Interviewer: The target is the endoribonuclease YbeY from Bacillota: MQLLISNEQNEVEMTDETKELLRRALEEVLREEGFSPEFIEAAEVSMVLVDDTRMAELNKMYRGIDGTTDVLSFPMLEGEEDPEADELFSEFLLGDIVVSVPRAREQAREGGHSLEKEMAFLAVHSMLHLLGYDHERSGEEEALMREKEESVMARLEAGGRG

The starting design is a 78-residue minibinder: METPLEKAIKKARRLEDVARQLKDLEKVRRLFEEIMEIIAENIDSGTEEEKKKYIITAKFSDRRYQAFLLHRNLLGRI

Predicted complex (target, then binder):
């Protein structure tokens, strides 16, 4: 899986280590959701790191909601996965994820963990949204998403060598 | 010798490469418009197999273009 990242905020430099952690986080969601190795290899995710001002603009534009949030997800998967697409193009853009770095930093401080870990968590959360999960639909779906998020995060910590 | 479908696919692969650089808006926009124009002019006269490939190519190109606009902070401005 490939990750295209743009850093449009000033608080965090994007290191190769952070990029690889985020890429692995997104990839692990796909693996735990049962996608084939071939699909995962061809998958691409687009990620933009923003401040709260930009996030509020995007949140208003796409959801019609005033104010900031920690992540926005723009899914590209709408039930049309044609096997012939793999023959034409080597990569498939699954969607866009937008992350507010100031919100992630605040949440990391509140949770007592690193910004990098918080960004990985937000990436996992956002990937589940790209795949069609919606924690606002019901308490049962919220609990399911939390379980999946915890499973992926645990897997990332266990596989963190190298 | 190059069919319209082959031309659209080649341009879409080029669009992917150029768009990932996140630099040249006019080149990206022009490539996208050219791809969509080729598809619009030719899809109805294609075989069922060709129509499927045109649709795949259009979706691939649109997804790439929308991501480009987002990364360039141009989404909603053009």
């Amino acid at each position: 899986m490939q990750l295209l990242i743009s850093n449009e905020q000033n608080e965090v430099e994007m290191t190769d280590e952070t990029k690889e952690l985020l890429r692995r986080a997104l990839e692990e969601v796909l693996r735990e959701e049962g996608f084939s190795p071939e699909f995962i290899e061809a998958a691409e995710v687009s990620m933009v790191l923003v401040d709260d001002t930009r996030m509020a603009e995007l949140n208003k534009m796409y959801r019609g909601i005033d104010g900031t949030t920690d992540v926005l997800s723009f899914p590209m998967l709408e039930g049309e996965e044609d096997p012939e697409a793999d023959e034409l193009f080597s990569e498939f853009l699954l969607g866009d994820i937008v992350v507010s770095v100031p919100r992630a930093r605040e949440q990391a401080r509140e949770g007592g963990h690193s910004l990098e870990k918080e960004m990985a968590f937000l990436a996992v959360h956002s990937m589940l949204h790209l795949l069609g999960y919606d924690h606002e639909r019901s308490g049962e779906e919220e609990a399911l998403m939390r379980e999946k998020e915890e499973s992926v995060m645990a897997r990332l910590e266990a596989g963190g060598r190298g | 010798m190059e069919t319209p479908l082959e031309k659209a696919i080649k341009k879409a692969r080029r669009l992917e490469d150029v768009a990932r650089q996140l630099k040249d808006l006019e080149k990206v926009r022009r490539l996208f418009e050219e791809i969509m124009e080729i598809i619009a002019e030719n899809i109805d006269s294609g075989t069922e197999e060709e129509k499927k490939k045109y649709i795949i190519t259009a979706k691939f190109s649109d997804r790439r273009y929308q991501a480009f606009l987002l990364h360039r902070n141009l989404l909603g401005r053009i």

How does it sit?

Designer: All structures and outcomes here are computational predictions of the interface, not measurements. Binder helices 1 and 3 gather Ile9, Ala12, Arg13, Ile56, Thr57 and Phe60 around Phe89 in a target loop. Binder Arg20 and Arg64 form salt bridges with target Glu44. Farther along helix 3, Leu70 and Asn73 reach target Val48 and Arg54 respectively, while His71 hydrogen-bonds to the target's strands. This design is the reference until a mutant outperforms it and takes over that role.

Interviewer: What does R64L do in helix 3?

Designer: Predicted binding is weaker. Leucine touches target Met76 but cannot keep arginine's salt bridge with Glu44. A hydrophobic contact seems a poor exchange for charge pairing here.

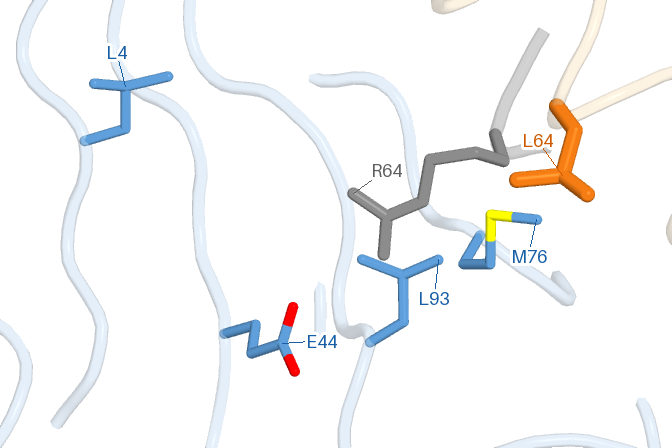
R64L beside target Glu44 and Met76, with the old side chain gray, the new one orange and target residues blue. In every panel, a dashed line is a polar contact in that particular model; the text counts only contacts that most of the models share.

Interviewer: And R13K in helix 1 with N73R in helix 3?

Designer: Computed binding is about level, so the reference stays. Lys13 still meets target Phe89 but loses the hydrogen bond to the Leu88 backbone. Arg73 trades asparagine's hydrogen bond and packing with target Arg54 for a backbone hydrogen bond.

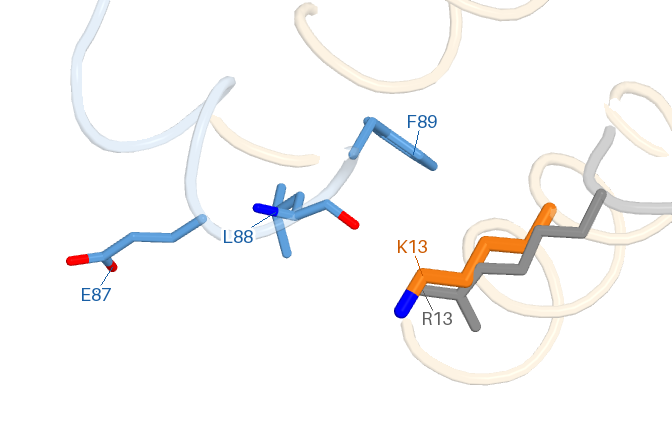
R13K near target Glu87, Leu88 and Phe89.

Interviewer: What about T57L with F60E, both in helix 3?

Designer: The modelled interface deteriorates sharply. Both original residues lie against target Phe89, and the mutant cannot be placed reliably, so its contacts are unknown. Glutamate may be unwelcome between that ring and the target's acidic Glu91, but the replacements are not separated.

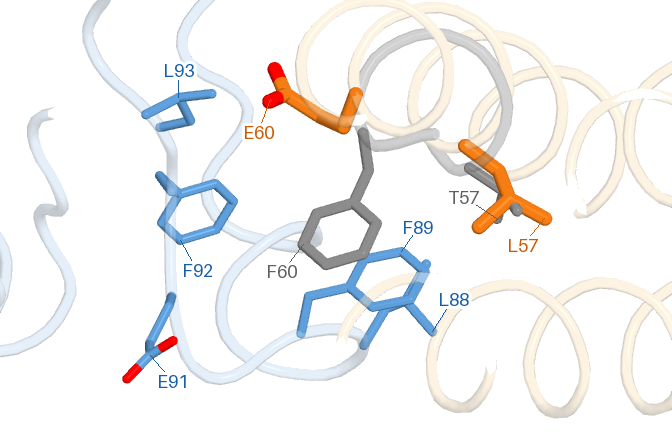
T57L and F60E laid onto the reference pose, near target Leu88, Phe89 and Glu91.

Interviewer: How does I56S with Y65F fare in the same helix?

Designer: It underperforms in silico. Ile56 spans target Asp82, Glu84, Ala85, Leu88 and Phe89, whereas serine only grazes Leu88. Neither residue at binder position 65 holds a lasting target contact, so lost packing at 56 is the likelier cause.

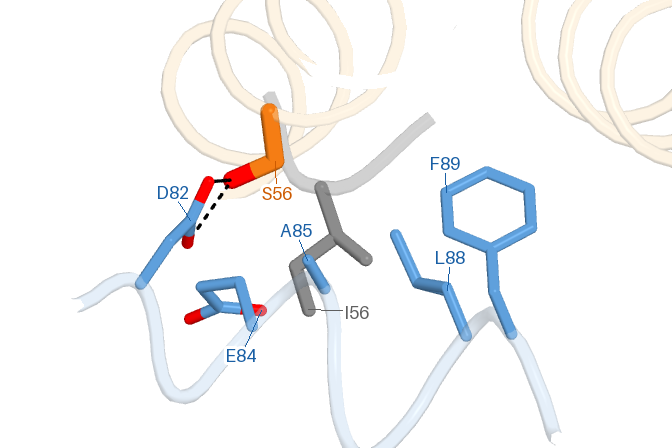
I56S beside target Asp82, Glu84, Ala85, Leu88 and Phe89.

Interviewer: And K53I, a helical turn earlier?

Designer: Computed binding goes down. Isoleucine keeps lysine's contact with target Leu88 and adds Glu84. However, binder Ile56 leaves target Leu88, and binder Arg20 loses its salt bridge to target Glu91, which may outweigh the added packing.

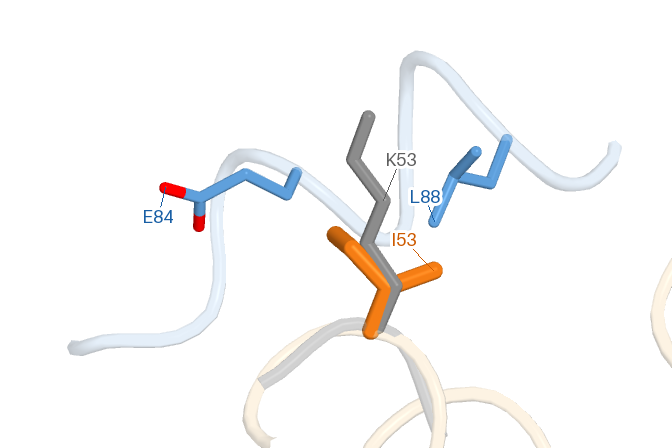
K53I near target Glu84 and Leu88, with the old binder laid onto the new pose.

Interviewer: What happens with T57I alone?

Designer: It is computed to be unfavorable. Threonine rests against target Phe89, while isoleucine only brushes Leu88 and Phe89. Binder Ile9 and Ile56 also lose that ring, suggesting that extra bulk disturbs the fit around it.

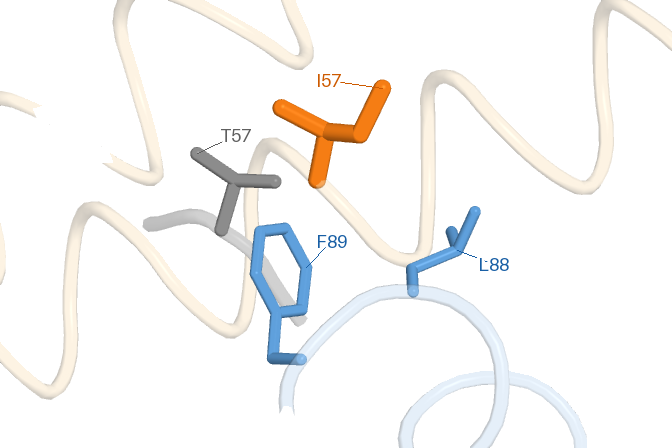
T57I beside target Leu88 and Phe89.

Interviewer: What about L70F with N73R, late in helix 3?

Designer: The modelled interface improves, and this mutant becomes the reference. The pose shifts: Leu70 touched target Val48, Leu58, Asp96 and Val98, while Phe70 meets Tyr62, Phe74 and Asp96. Arg73 makes a backbone hydrogen bond with target Arg54. Since the earlier pair containing N73R changed little, aromatic packing is a plausible explanation, though L70F is not isolated.

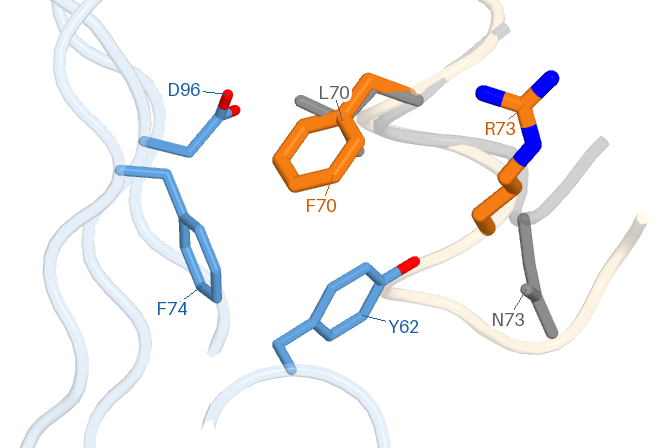
L70F and N73R with target Tyr62, Phe74 and Asp96, the old binder laid onto the new pose.

Interviewer: And L22F, in the loop after helix 1?

Designer: Predicted binding is stronger, and the replacement is carried forward. Leucine scarcely reaches target Ser6, but phenylalanine settles against Leu4 and Ser46. The larger ring probably fills space over these strands. Binder Arg64 also gains a salt bridge with target Glu91.

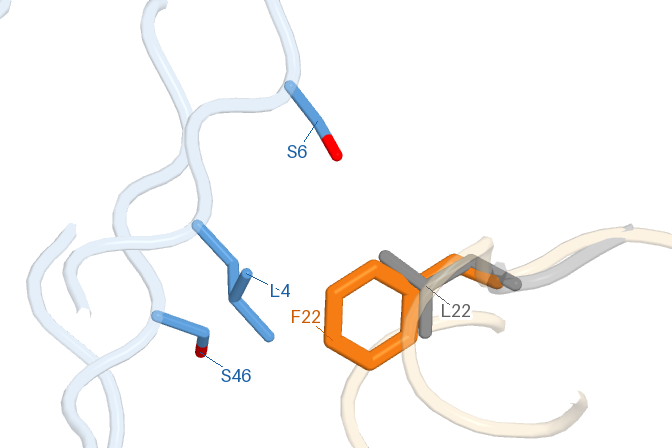
L22F near target Leu4, Ser6 and Ser46.

Interviewer: What does the charge reversal E16R do in helix 1?

Designer: Computed binding goes up, giving a new reference. Glu16 sat close to the target's Glu44 and Glu91, all negatively charged. Arginine makes only glancing contact with Glu91, and binder Arg20 loses its bridge to that residue, so relief of repulsion is the likely benefit.

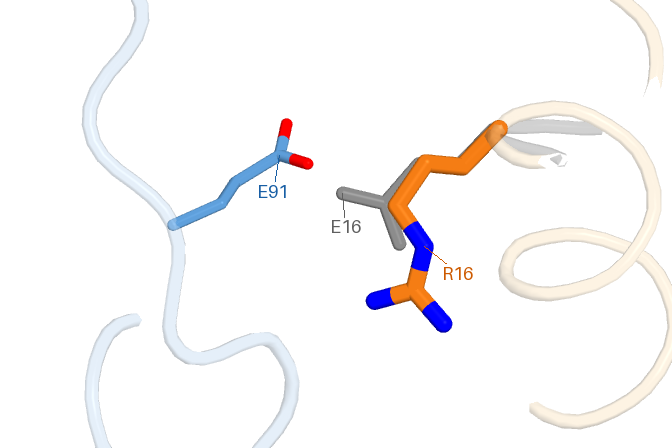
E16R beside target Glu91.

Interviewer: How about R20F in helix 1 with I56M in helix 3?

Designer: The pair underperforms in silico. Phe20 lies against target Gln2, Leu4 and Glu44 but gives up the Glu44 salt bridge. Met56 keeps target Glu84 and Ala85 while losing the hydrophobic Leu88 and Phe89. Either loss could matter.

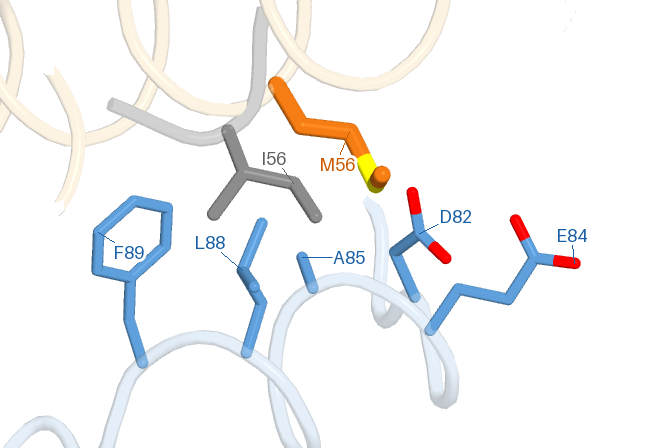
I56M near target Glu84, Ala85, Leu88 and Phe89.

Interviewer: And A12Y in helix 1 with F60H in helix 3?

Designer: This mutant outperforms the reference in silico and takes its place. Both positions keep their contact with target Phe89. Tyr12 adds packing and a hydrogen bond with target Glu91, and His60 hydrogen-bonds to Asp86 and Glu91. Binder Arg16 now forms a salt bridge with Glu91 too, although binder Arg13 lets go of the loop. Rings with polar groups appear to suit this partly hydrophobic, partly acidic surface, but the credit belongs to the pair.

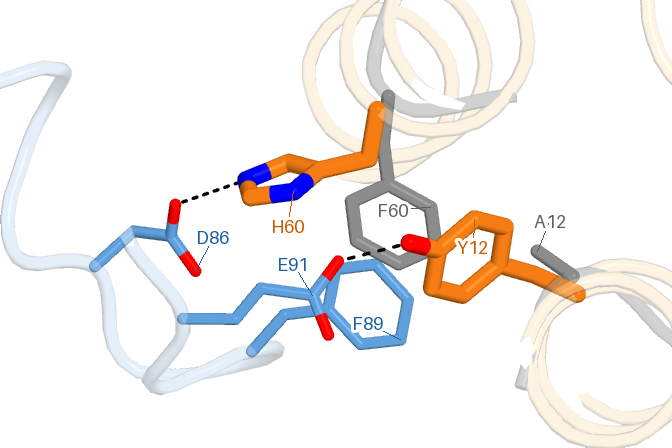
A12Y and F60H with target Asp86, Phe89 and Glu91.

Interviewer: What about R73Y with L75K, at the end of helix 3?

Designer: The modelled interface deteriorates. Tyr73 retains the backbone hydrogen bond with target Arg54 and adds Leu58 and Tyr62. Lys75 stays by target Glu8 but swaps Val48 for Ser6. Losing leucine's hydrophobic contact may cost more than tyrosine adds.

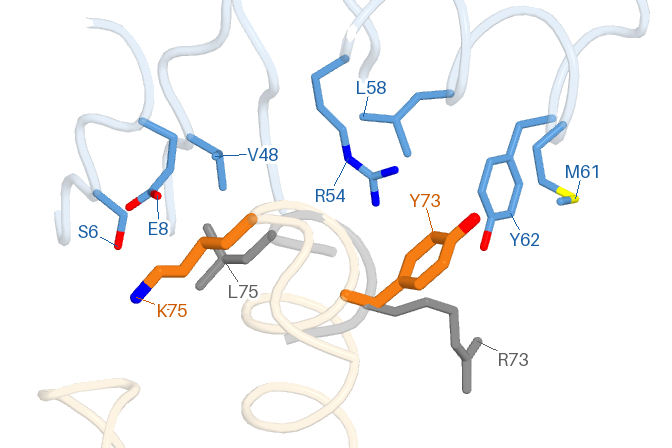
R73Y and L75K near target Ser6, Glu8, Val48, Arg54, Leu58 and Tyr62.

Interviewer: How does H60Y compare?

Designer: Predicted binding is essentially unchanged, and histidine stays. Tyrosine loses the hydrogen bonds to target Asp86 and Glu91, but still lies against Phe89 and Glu91 and also reaches Ala85. Broader packing may offset the missing bonds.

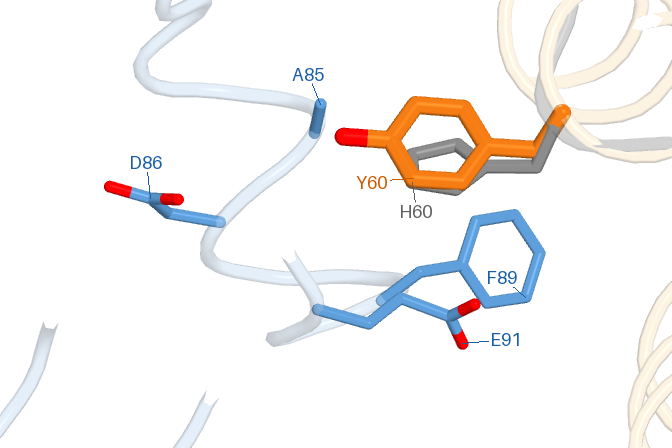
H60Y beside target Ala85, Asp86, Phe89 and Glu91.

Interviewer: And R64Y?

Designer: That replacement is computed to be unfavorable. Tyrosine hydrogen-bonds to target Glu44 and keeps Leu93, but the salt bridges with Glu44 and Glu91 disappear, as do binder His60's hydrogen bonds. As with leucine, a neutral side chain seems ill suited to this acidic patch.

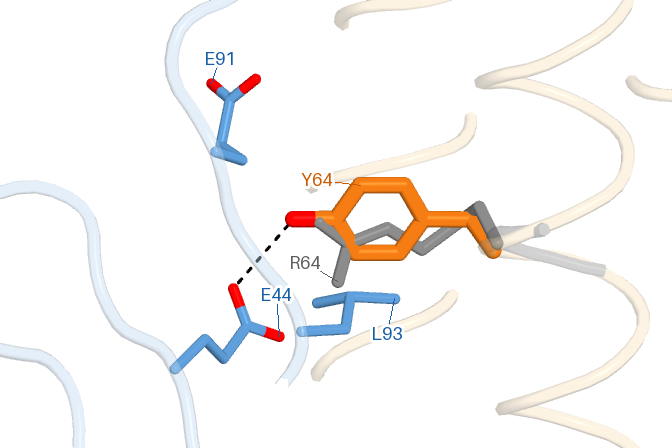
R64Y among target Glu44, Glu91 and Leu93.

Interviewer: What happens with the neighboring replacements R63M and R64K?

Designer: Computed binding drops. Lys64 preserves both salt bridges, but Met63 only skims target Leu93, where arginine lay against both Met76 and Leu93. Binder His60 also loses its hydrogen bond to target Glu91. Reduced packing at 63 may be responsible, though lysine cannot be cleared.

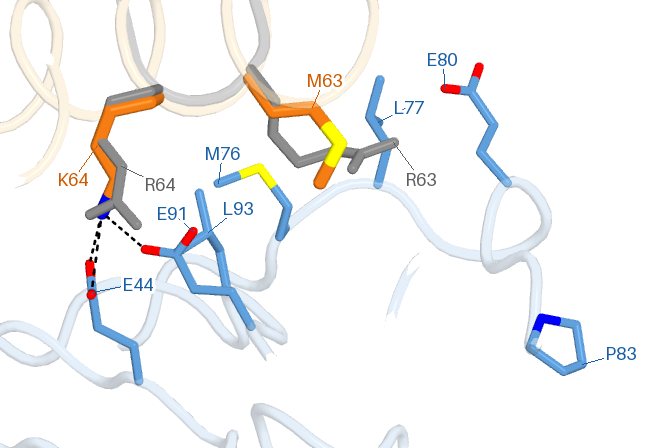
R63M and R64K near target Glu44, Met76, Glu91 and Leu93.

Interviewer: And I9M in helix 1 with L75F in helix 3?

Designer: Predicted binding is weaker. Met9 keeps target Leu88 and Phe89, and Phe75 keeps Glu8 and Val48 while adding Ser6. Binder His60 loses its hydrogen bond to target Asp86, but the contacts at the replaced positions do not explain the result.

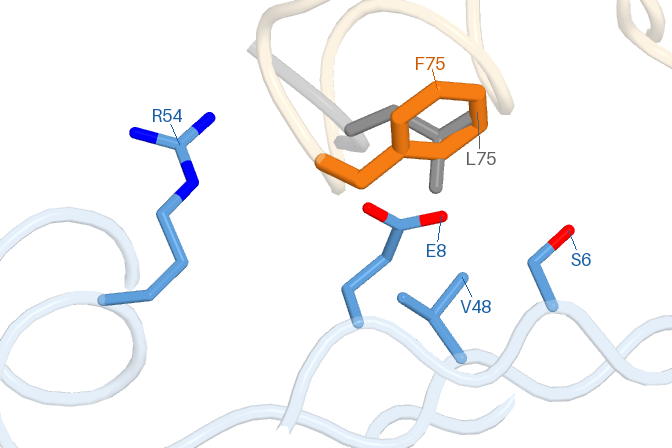
L75F beside target Ser6, Glu8, Val48 and Arg54.

Interviewer: What does F70Y do?

Designer: It underperforms in silico. Phenylalanine touches target Tyr62, Phe74 and Asp96, whereas tyrosine retains only Phe74. The added hydroxyl may be hard to accommodate there, displacing the ring.

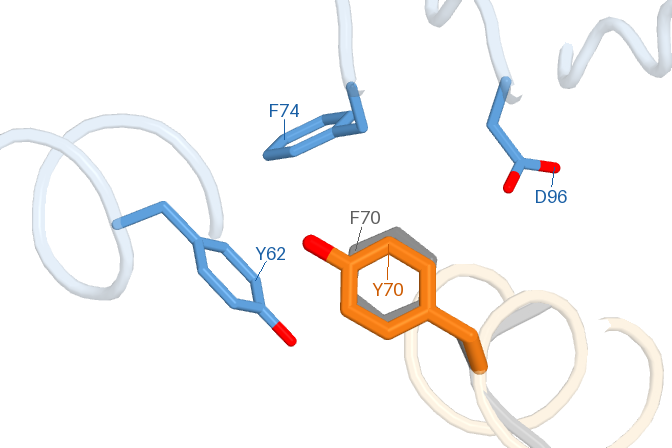
F70Y near target Tyr62, Phe74 and Asp96.

Interviewer: Which design ranks highest overall?

Designer: The one carrying A12Y, E16R, L22F, F60H, L70F and N73R. It far outperforms the start in silico, and its interface is predicted with confidence. Its sequence is: METPLEKAIKKYRRLRDVARQFKDLEKVRRLFEEIMEIIAENIDSGTEEEKKKYIITAKHSDRRYQAFLFHRRLLGRI

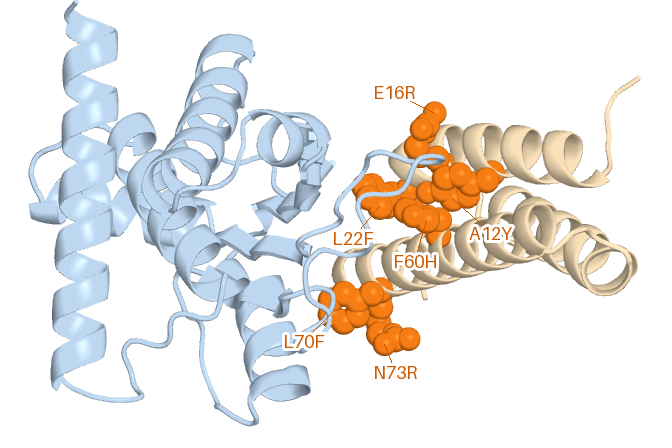
The whole final complex, with the target pale blue, the binder pale orange and side chains that differ from the start as orange spheres.

Interviewer: So what does this target want from a binder?

Designer: Around the target's Leu88 and Phe89, the predictions favor a close fit from binder Ile9, Lys53, Ile56 and the small Thr57, with rings at 12 and 60. Tyr12 and His60 also supply hydrogen bonds to the loop's acidic residues, though tyrosine serves about equally at 60.

Facing target Glu44 and Glu91, they favor positive charge, with arginines at binder positions 16, 20 and 64, and Arg63 alongside for packing. Over the target's strands and neighboring helix, they favor phenylalanine at binder positions 22 and 70, hydrophobic Leu74 and Leu75, and hydrogen bonding from His71.

The modelled results argue against acidic side chains near the target's glutamates, neutral ones at 64, extra bulk at 57 and a hydroxyl on the ring at 70. Less directly, since the evidence comes from paired replacements, they also argue against giving up the packing at 56, 63 and 75.